Scientist: The target is an RmlD substrate binding domain-containing protein from Alphaproteobacteria.

Target sequence: METDAVEPAEAYPASKIAAEATLRESGLNWSILRFPFVYGDGDGHLAMLPRHVAAFGFHPANRMSTVHHRDIATATKLALDGTFDGHIVNIADEAPTTIYELVDMVGESMPPSCEPMPDPWHLHIDASLARSLGFRPIVRTVYQAAQEGIL

Starting minibinder: MSEAERFAERLLERVSDVASVERVRPDPAPSFEFTLAIVRSPGPAADEATIYIFGADGEVFRATVRRS

The predicted pose of the binder on its target:
Amino acid sequence: METDAVEPAEAYPASKIAAEATLRESGLNWSILRFPFVYGDGDGHLAMLPRHVAAFGFHPANRMSTVHHRDIATATKLALDGTFDGHIVNIADEAPTTIYELVDMVGESMPPSCEPMPDPWHLHIDASLARSLGFRPIVRTVYQAAQEGIL
Amino acid sequence: MSEAERFAERLLERVSDVASVERVRPDPAPSFEFTLAIVRSPGPAADEATIYIFGADGEVFRATVRRS
């Protein structure tokens, strides 16, 4: 009957920042996994990119970090084994890829942009901590996912 | 079904026999990325964990899972 006592349910954190602060002070076996752009297994997220670019003003030549649903599971299994206890880790595949390339893979299109691009890596996240702790993506690139038919 | 629900379903199918799942409705807070907070039970019999799933649309799910 003690199984649910370790969850931070009593705090019911309202945001990621509040959850992180509560867990860091808790003394629990906690970990936090942050994901960039999530895609795969027919979720339709890649086809939505033109709308996201319009909504958030991204330059389509920016290199964006990605992660496949299967590697969200790979990373979560490591966390459940305790590998990430006490860490906040970014989980991403091995190849940040331009939005132009990503939409092309699913048969969508982006109009060319003539706007300046002051920071081509704005949408990149650094997953080196997760990699140093043992995370190895099984879907290393979006191109691999396309070749394997799991976009 | 919300994006957070779809994300949770895909994840939980792959990682565990789920013991219980509860949607928690947070105060409105912007989130443009998915995040998991994972808390493992202490001790040598610790084969259960709680996963908090923070979705892009502001929903939070809480799942109690056993490692598979």

All structures and binding changes here are predictions, not measurements.

The first trial makes E3R and R14E in the binder's first helix. E3 hydrogen-bonds to target H45, while R14 forms a salt bridge with target D41 and touches R70, A73 and K77. What happens?

Colleague: The pair ranks worse, so the starting design remains the reference, our best so far. R3 keeps the H45 bond and adds a salt bridge to target D43, but E14 touches only A73. Losing the D41 bridge may outweigh the gain.

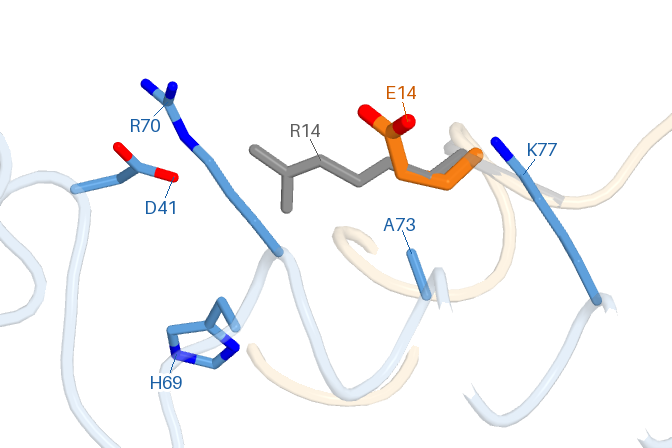
Binder R14E near target D41, R70 and A73, with the old side chain gray, the new one orange and target residues blue. In every panel, a dashed line is a polar contact in that particular model; the text goes by what most predictions agree on, which may be fewer bonds.

Scientist: Next come V39P and F54W. Binder V39, in the second strand, rests against target L28, and F54, in the third, against K16 and A19.

Colleague: The modelled interface deteriorates sharply. P39 touches target L23 instead, and W54 adds E20. The second strand pairs with a target strand through backbone hydrogen bonds, and proline may distort it, though either substitution could be responsible.

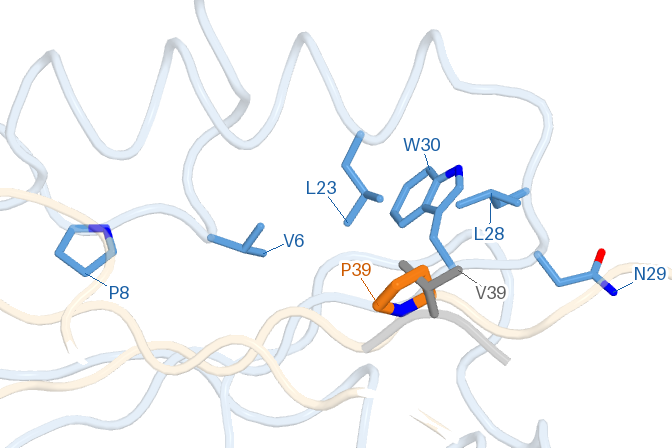
Binder V39P near target L23, L28 and W30.

Scientist: What about D27E, in a binder loop with no steady target contact?

Colleague: It is predicted to be damaging. E27 makes no steady contact either, and small shifts elsewhere offer no clear explanation.

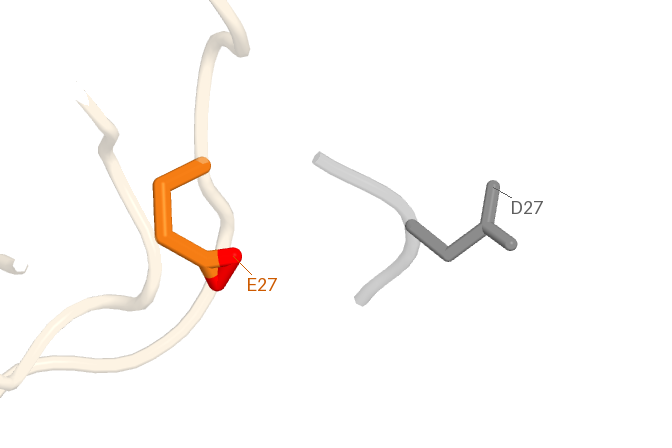
Binder D27E, with the old binder laid onto the new pose and no target residue close enough to draw.

Scientist: And P26Y with S31Q? Neither binder loop residue has a lasting partner on the target.

Colleague: That ranks far worse. Y26 reaches target K16 and Q31 reaches L123 and I125, but the pose shifts, and binder L11 and L36 lose target I72 and L33, respectively. The new contacts may come at the expense of the original fit.

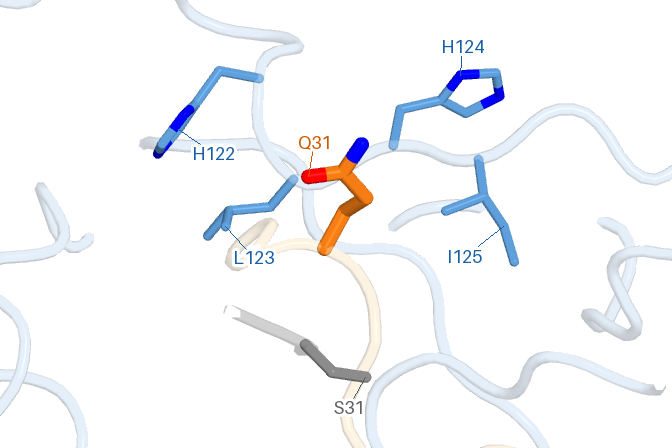
Binder S31Q near target L123 and I125, with the old binder laid onto the new pose.

Scientist: Now R10Y and L36I. The binder's helical R10 hydrogen-bonds to the backbone of target D41 and touches D43 and H69. L36 pairs with the backbone of target L33 and lies against L33 and F35.

Colleague: Predicted binding suffers badly. I36 keeps the same contacts, whereas Y10 touches only target A73, and the pose moves. That points toward losing arginine beside an acidic loop, although the substitutions are not separated.

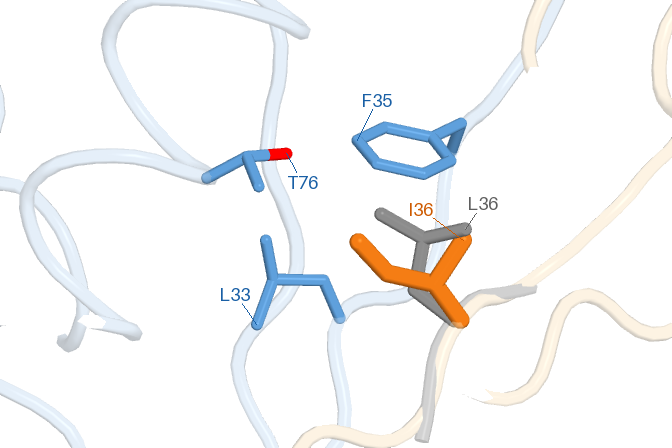
Binder L36I near target L33, F35 and T76.

Scientist: How do E3P and F7L fare? Binder E3 has its bond to target H45, and F7, further along the helix, nestles among target F35, V38, H69 and I72.

Colleague: The modelled interface improves, and this becomes the reference. P3 leans on H45, L7 keeps only I72, and binder R6, E33 and F34 gain target D43, P36 and V38, respectively. Proline is often comfortable at the start of a helix, and the smaller leucine may let its neighbours settle. Neither can take the credit alone.

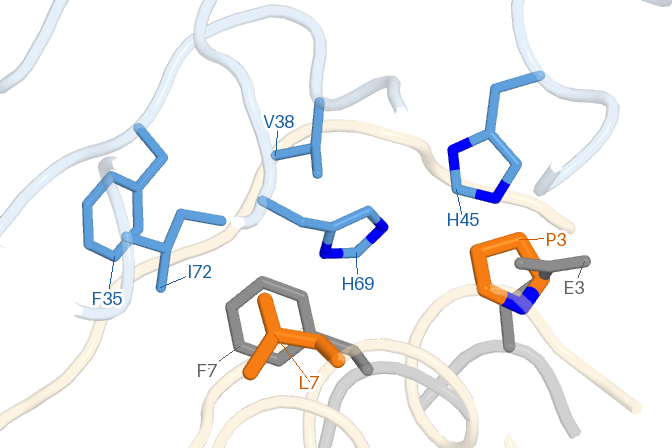
Binder F7L and E3P near target F35, V38, H45, H69 and I72.

Scientist: Then I53L, in the binder's third strand, where isoleucine has no steady target contact.

Colleague: It ranks much worse, with no change in contacts to explain it. Isoleucine favors strands more than leucine does, so the cost may lie in the binder's own fold.

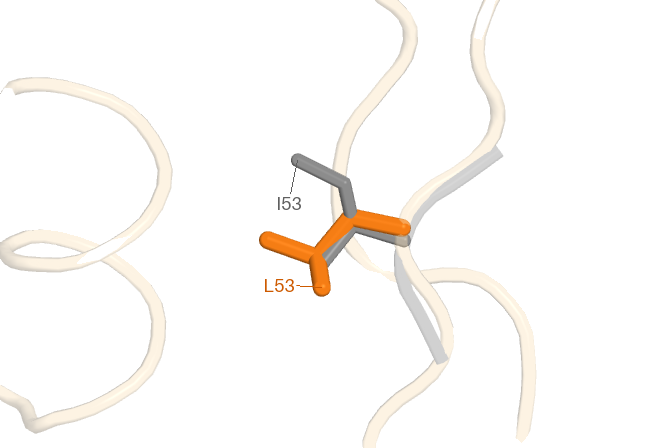
Binder I53L, with no target residue close enough to draw.

Scientist: What of R6M with L11A in the helix? Binder R6 touches target D43, and L11 touches T76.

Colleague: Together they are predicted to be very damaging. M6 has no steady partner, A11 touches target I72 instead, and the pose shifts. Removing both a positive charge near D43 and hydrophobic bulk plausibly unseats the helix.

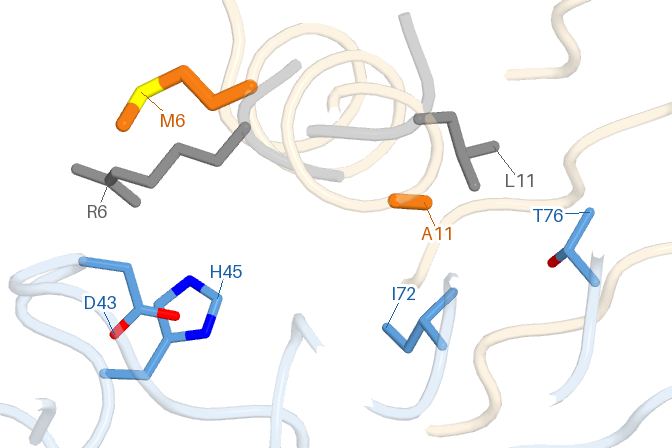
Binder R6M and L11A near target D43, I72 and T76.

Scientist: Suppose we combine L7F and R14E. Binder L7 touches target I72, and R14 bridges to D41 while contacting R70, A73 and K77.

Colleague: This ranks far below the reference. F7 recovers its earlier contacts, and E14 again keeps only A73. Binder R10 forms a bridge to D41, apparently without compensating. Both designs carrying R14E fall behind, but each has another substitution.

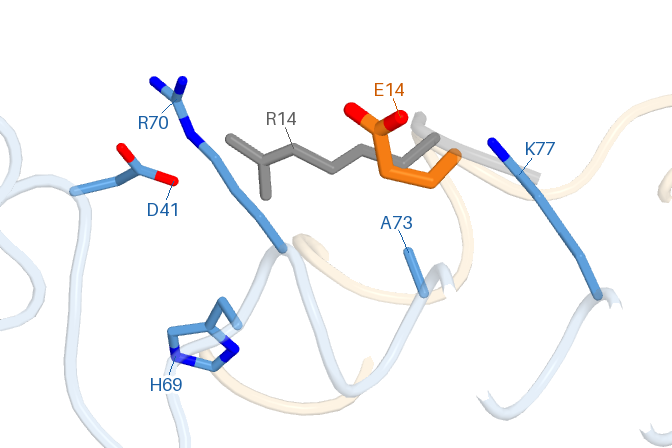
Binder R14E near target D41, R70, A73 and K77.

Scientist: And R14M alone? Besides bridging to target D41, the binder's arginine sits close to the like charge of target R70.

Colleague: The modelled interface deteriorates greatly. M14 still lies against R70 and A73, but loses the salt bridge and the backbone hydrogen bond to K77. These polar interactions seem worth more than any relief from repulsion.

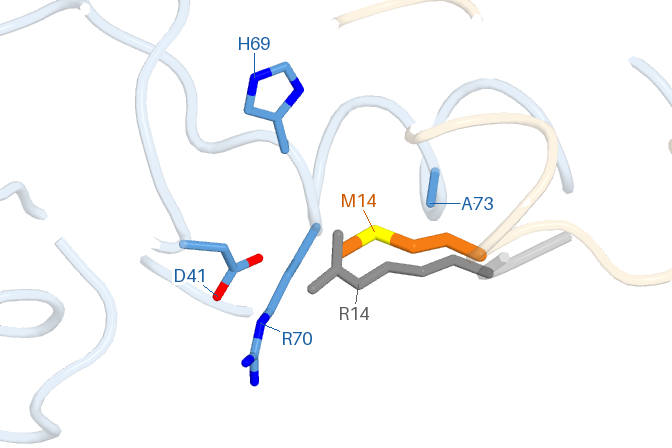
Binder R14M near target D41, R70 and A73.

Scientist: Next are S41G and E59R, both in binder loops. S41 only grazes target N29, and E59 has no steady contact.

Colleague: The pair ranks far worse. G41 makes a backbone hydrogen bond to N29, and R59 finds no partner. Elsewhere, binder F32 loses a backbone bond to target V38, and P3 and R6 lose their contacts. Added flexibility or the charge reversal could be acting indirectly.

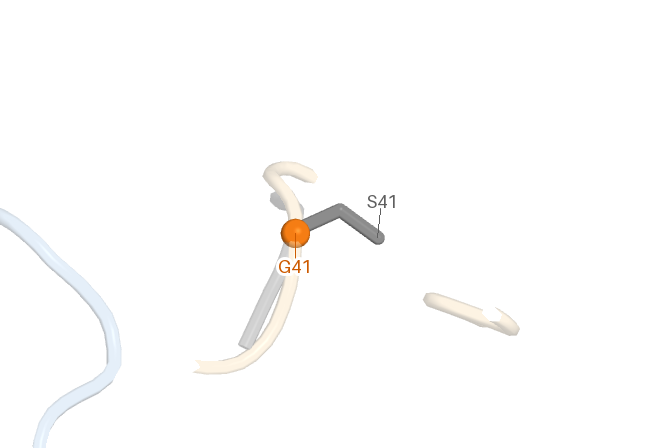
Binder S41G, with no target residue close enough to draw.

Scientist: What does A37L do? That alanine, in the binder's second strand, touches target Y12.

Colleague: It is predicted to be advantageous, and joins P3 and L7 in the new reference. L37 reaches target L23 and I32 instead. The longer side chain probably covers a hydrophobic patch beside the paired strands that alanine cannot reach.

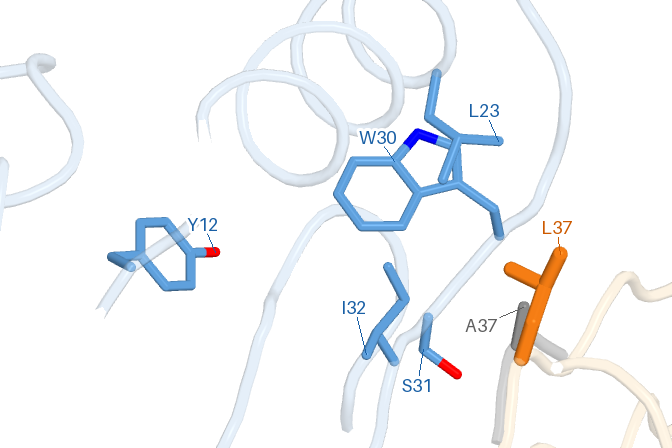
Binder A37L near target Y12, L23 and I32.

Scientist: Now R14W, replacing the binder arginine that bridges to target D41 and meets R70, A73 and K77.

Colleague: That is predicted to be highly damaging. W14 keeps the R70 and A73 contacts and even the K77 backbone bond, but not the salt bridge. Glutamate, methionine and tryptophan all lack that bridge, which suggests positive charge is what matters here.

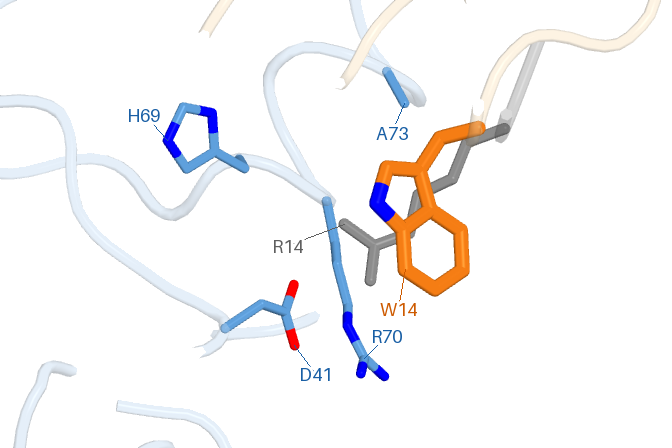
Binder R14W near target D41, R70 and A73.

Scientist: What about V60R, in the binder's fourth strand? The valine has no steady target contact.

Colleague: It ranks much worse. R60 has none either, yet binder F32 loses target F37 and H52. Arginine may disturb the binder's own packing and move that loop.

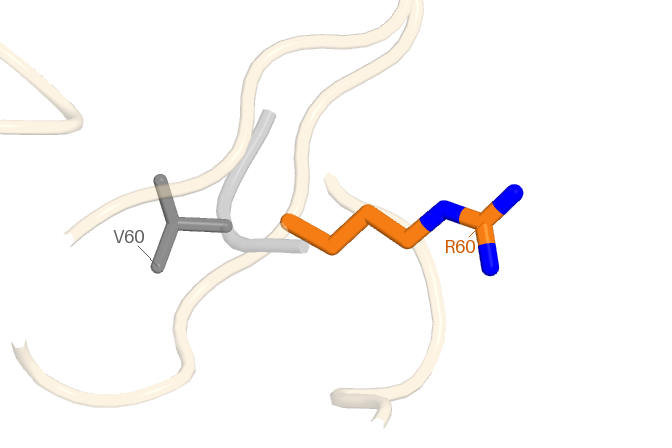
Binder V60R, with no target residue close enough to draw.

Scientist: And V60R together with V15I? Binder V15, just after the helix, touches target A73, T76 and K77.

Colleague: This also ranks worse than the reference, though less severely than V60R alone. I15 keeps T76 and K77 but loses A73, and R60 still has no partner. Isoleucine may offset some of the cost, but the contacts don't show how, and it is not tried by itself.

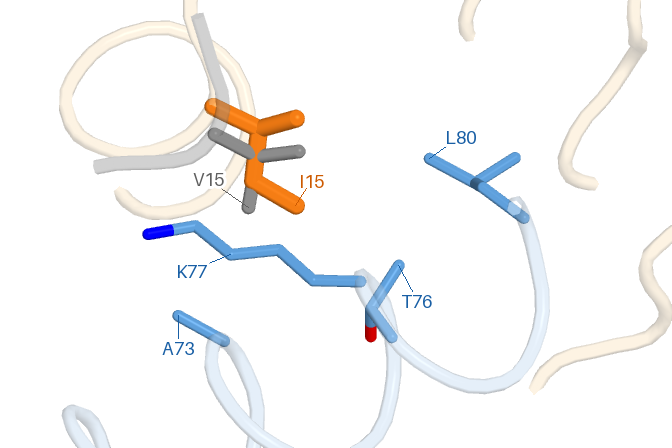
Binder V15I near target A73, T76 and K77.

Scientist: Then P3E and V39G. Binder P3 lies against target H45 and M48, and V39 against L28.

Colleague: The modelled interface deteriorates markedly. E3 keeps only H45, and G39 merely brushes target L28 and its surroundings. Binder S41 also loses the backbone bond to target N29 that it has in the reference. Glycine may loosen the strand's end, although losing the proline could contribute.

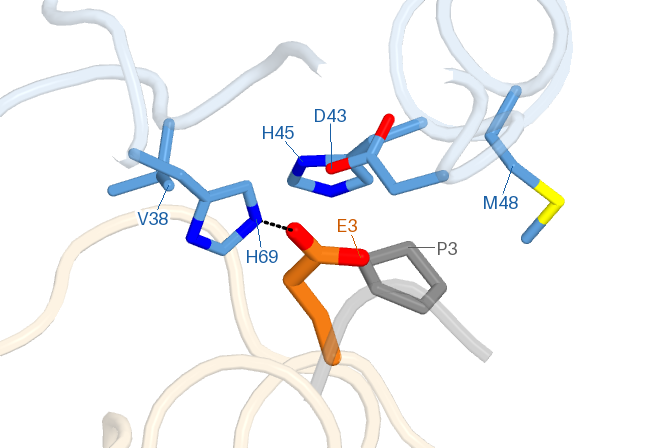
Binder P3E near target H45 and M48.

Scientist: How about V39G with T50E? Binder V39 has that contact with target L28, while T50, in the third strand, has no steady partner.

Colleague: The design falls far behind the reference. G39 again makes only glancing contact, and E50 makes none that lasts. Every replacement of V39 accompanies a large predicted loss, consistent with a need for a hydrophobic strand-former, though none is tried alone.

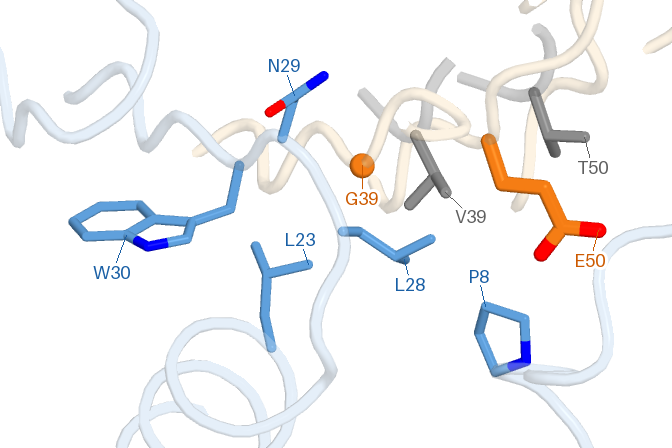
Binder V39G and T50E, with target L23, L28 and W30 among the residues drawn.

Scientist: And P30M? This binder loop proline just brushes target H52.

Colleague: It ranks far worse. M30 only skims target F56, while binder P3 loses target H45 and binder E33 loses P36. Proline's rigidity may help shape the loop leading into the paired strand.

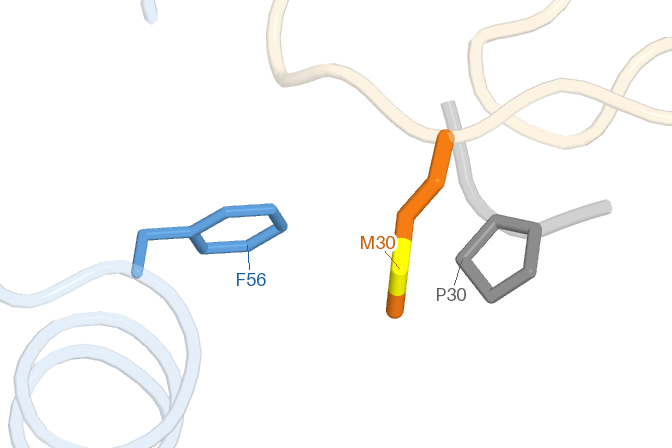
Binder P30M near target F56, with the old binder laid onto the new pose.

Scientist: Which design is best overall?

Colleague: The one carrying E3P, F7L and A37L. It ranks far better than the start, and its interface is predicted with confidence.

Final sequence: MSPAERLAERLLERVSDVASVERVRPDPAPSFEFTLLIVRSPGPAADEATIYIFGADGEVFRATVRRS

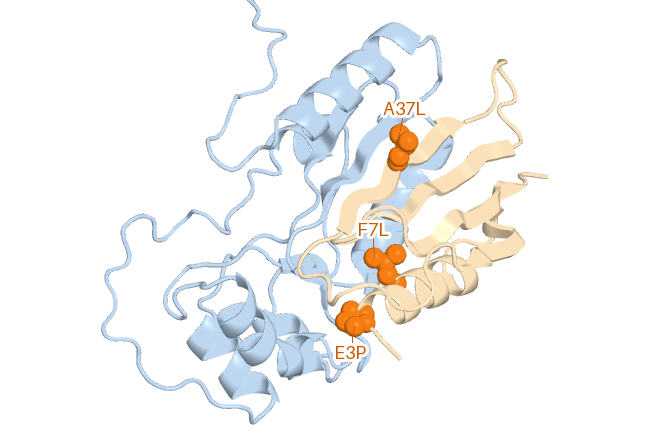
The final complex, with the target pale blue, the binder pale orange and side chains that differ from the start as orange spheres.

Scientist: So what does this target want from a binder?

Colleague: The predictions favor a strand that pairs with the target's own, with binder F34, L36, I38 and R40 making backbone bonds to target F35, L33, S31 and N29. Hydrophobic side chains flank that pairing, notably L37 against target L23 and I32, and V39 against L28. Binder F32 sits among target F37, H52, F58, M64 and L123, while R40 and R67 bridge to target D85 and D81, though these three positions are never varied.

On the helix, the clearest preference is arginine at binder position 14, facing target D41. Binder R6 and R10 near the same acidic loop, and hydrophobic L11 and V15 against target T76, also look worth keeping. P3 and L7 are favored as a pair.

The predictions argue against removing the charge at position 14, and more tentatively against glycine or proline at 39. They also warn against casual changes to binder D27, P30, I53 and V60, where substitutions rank worse even though these residues have little or no contact with the target.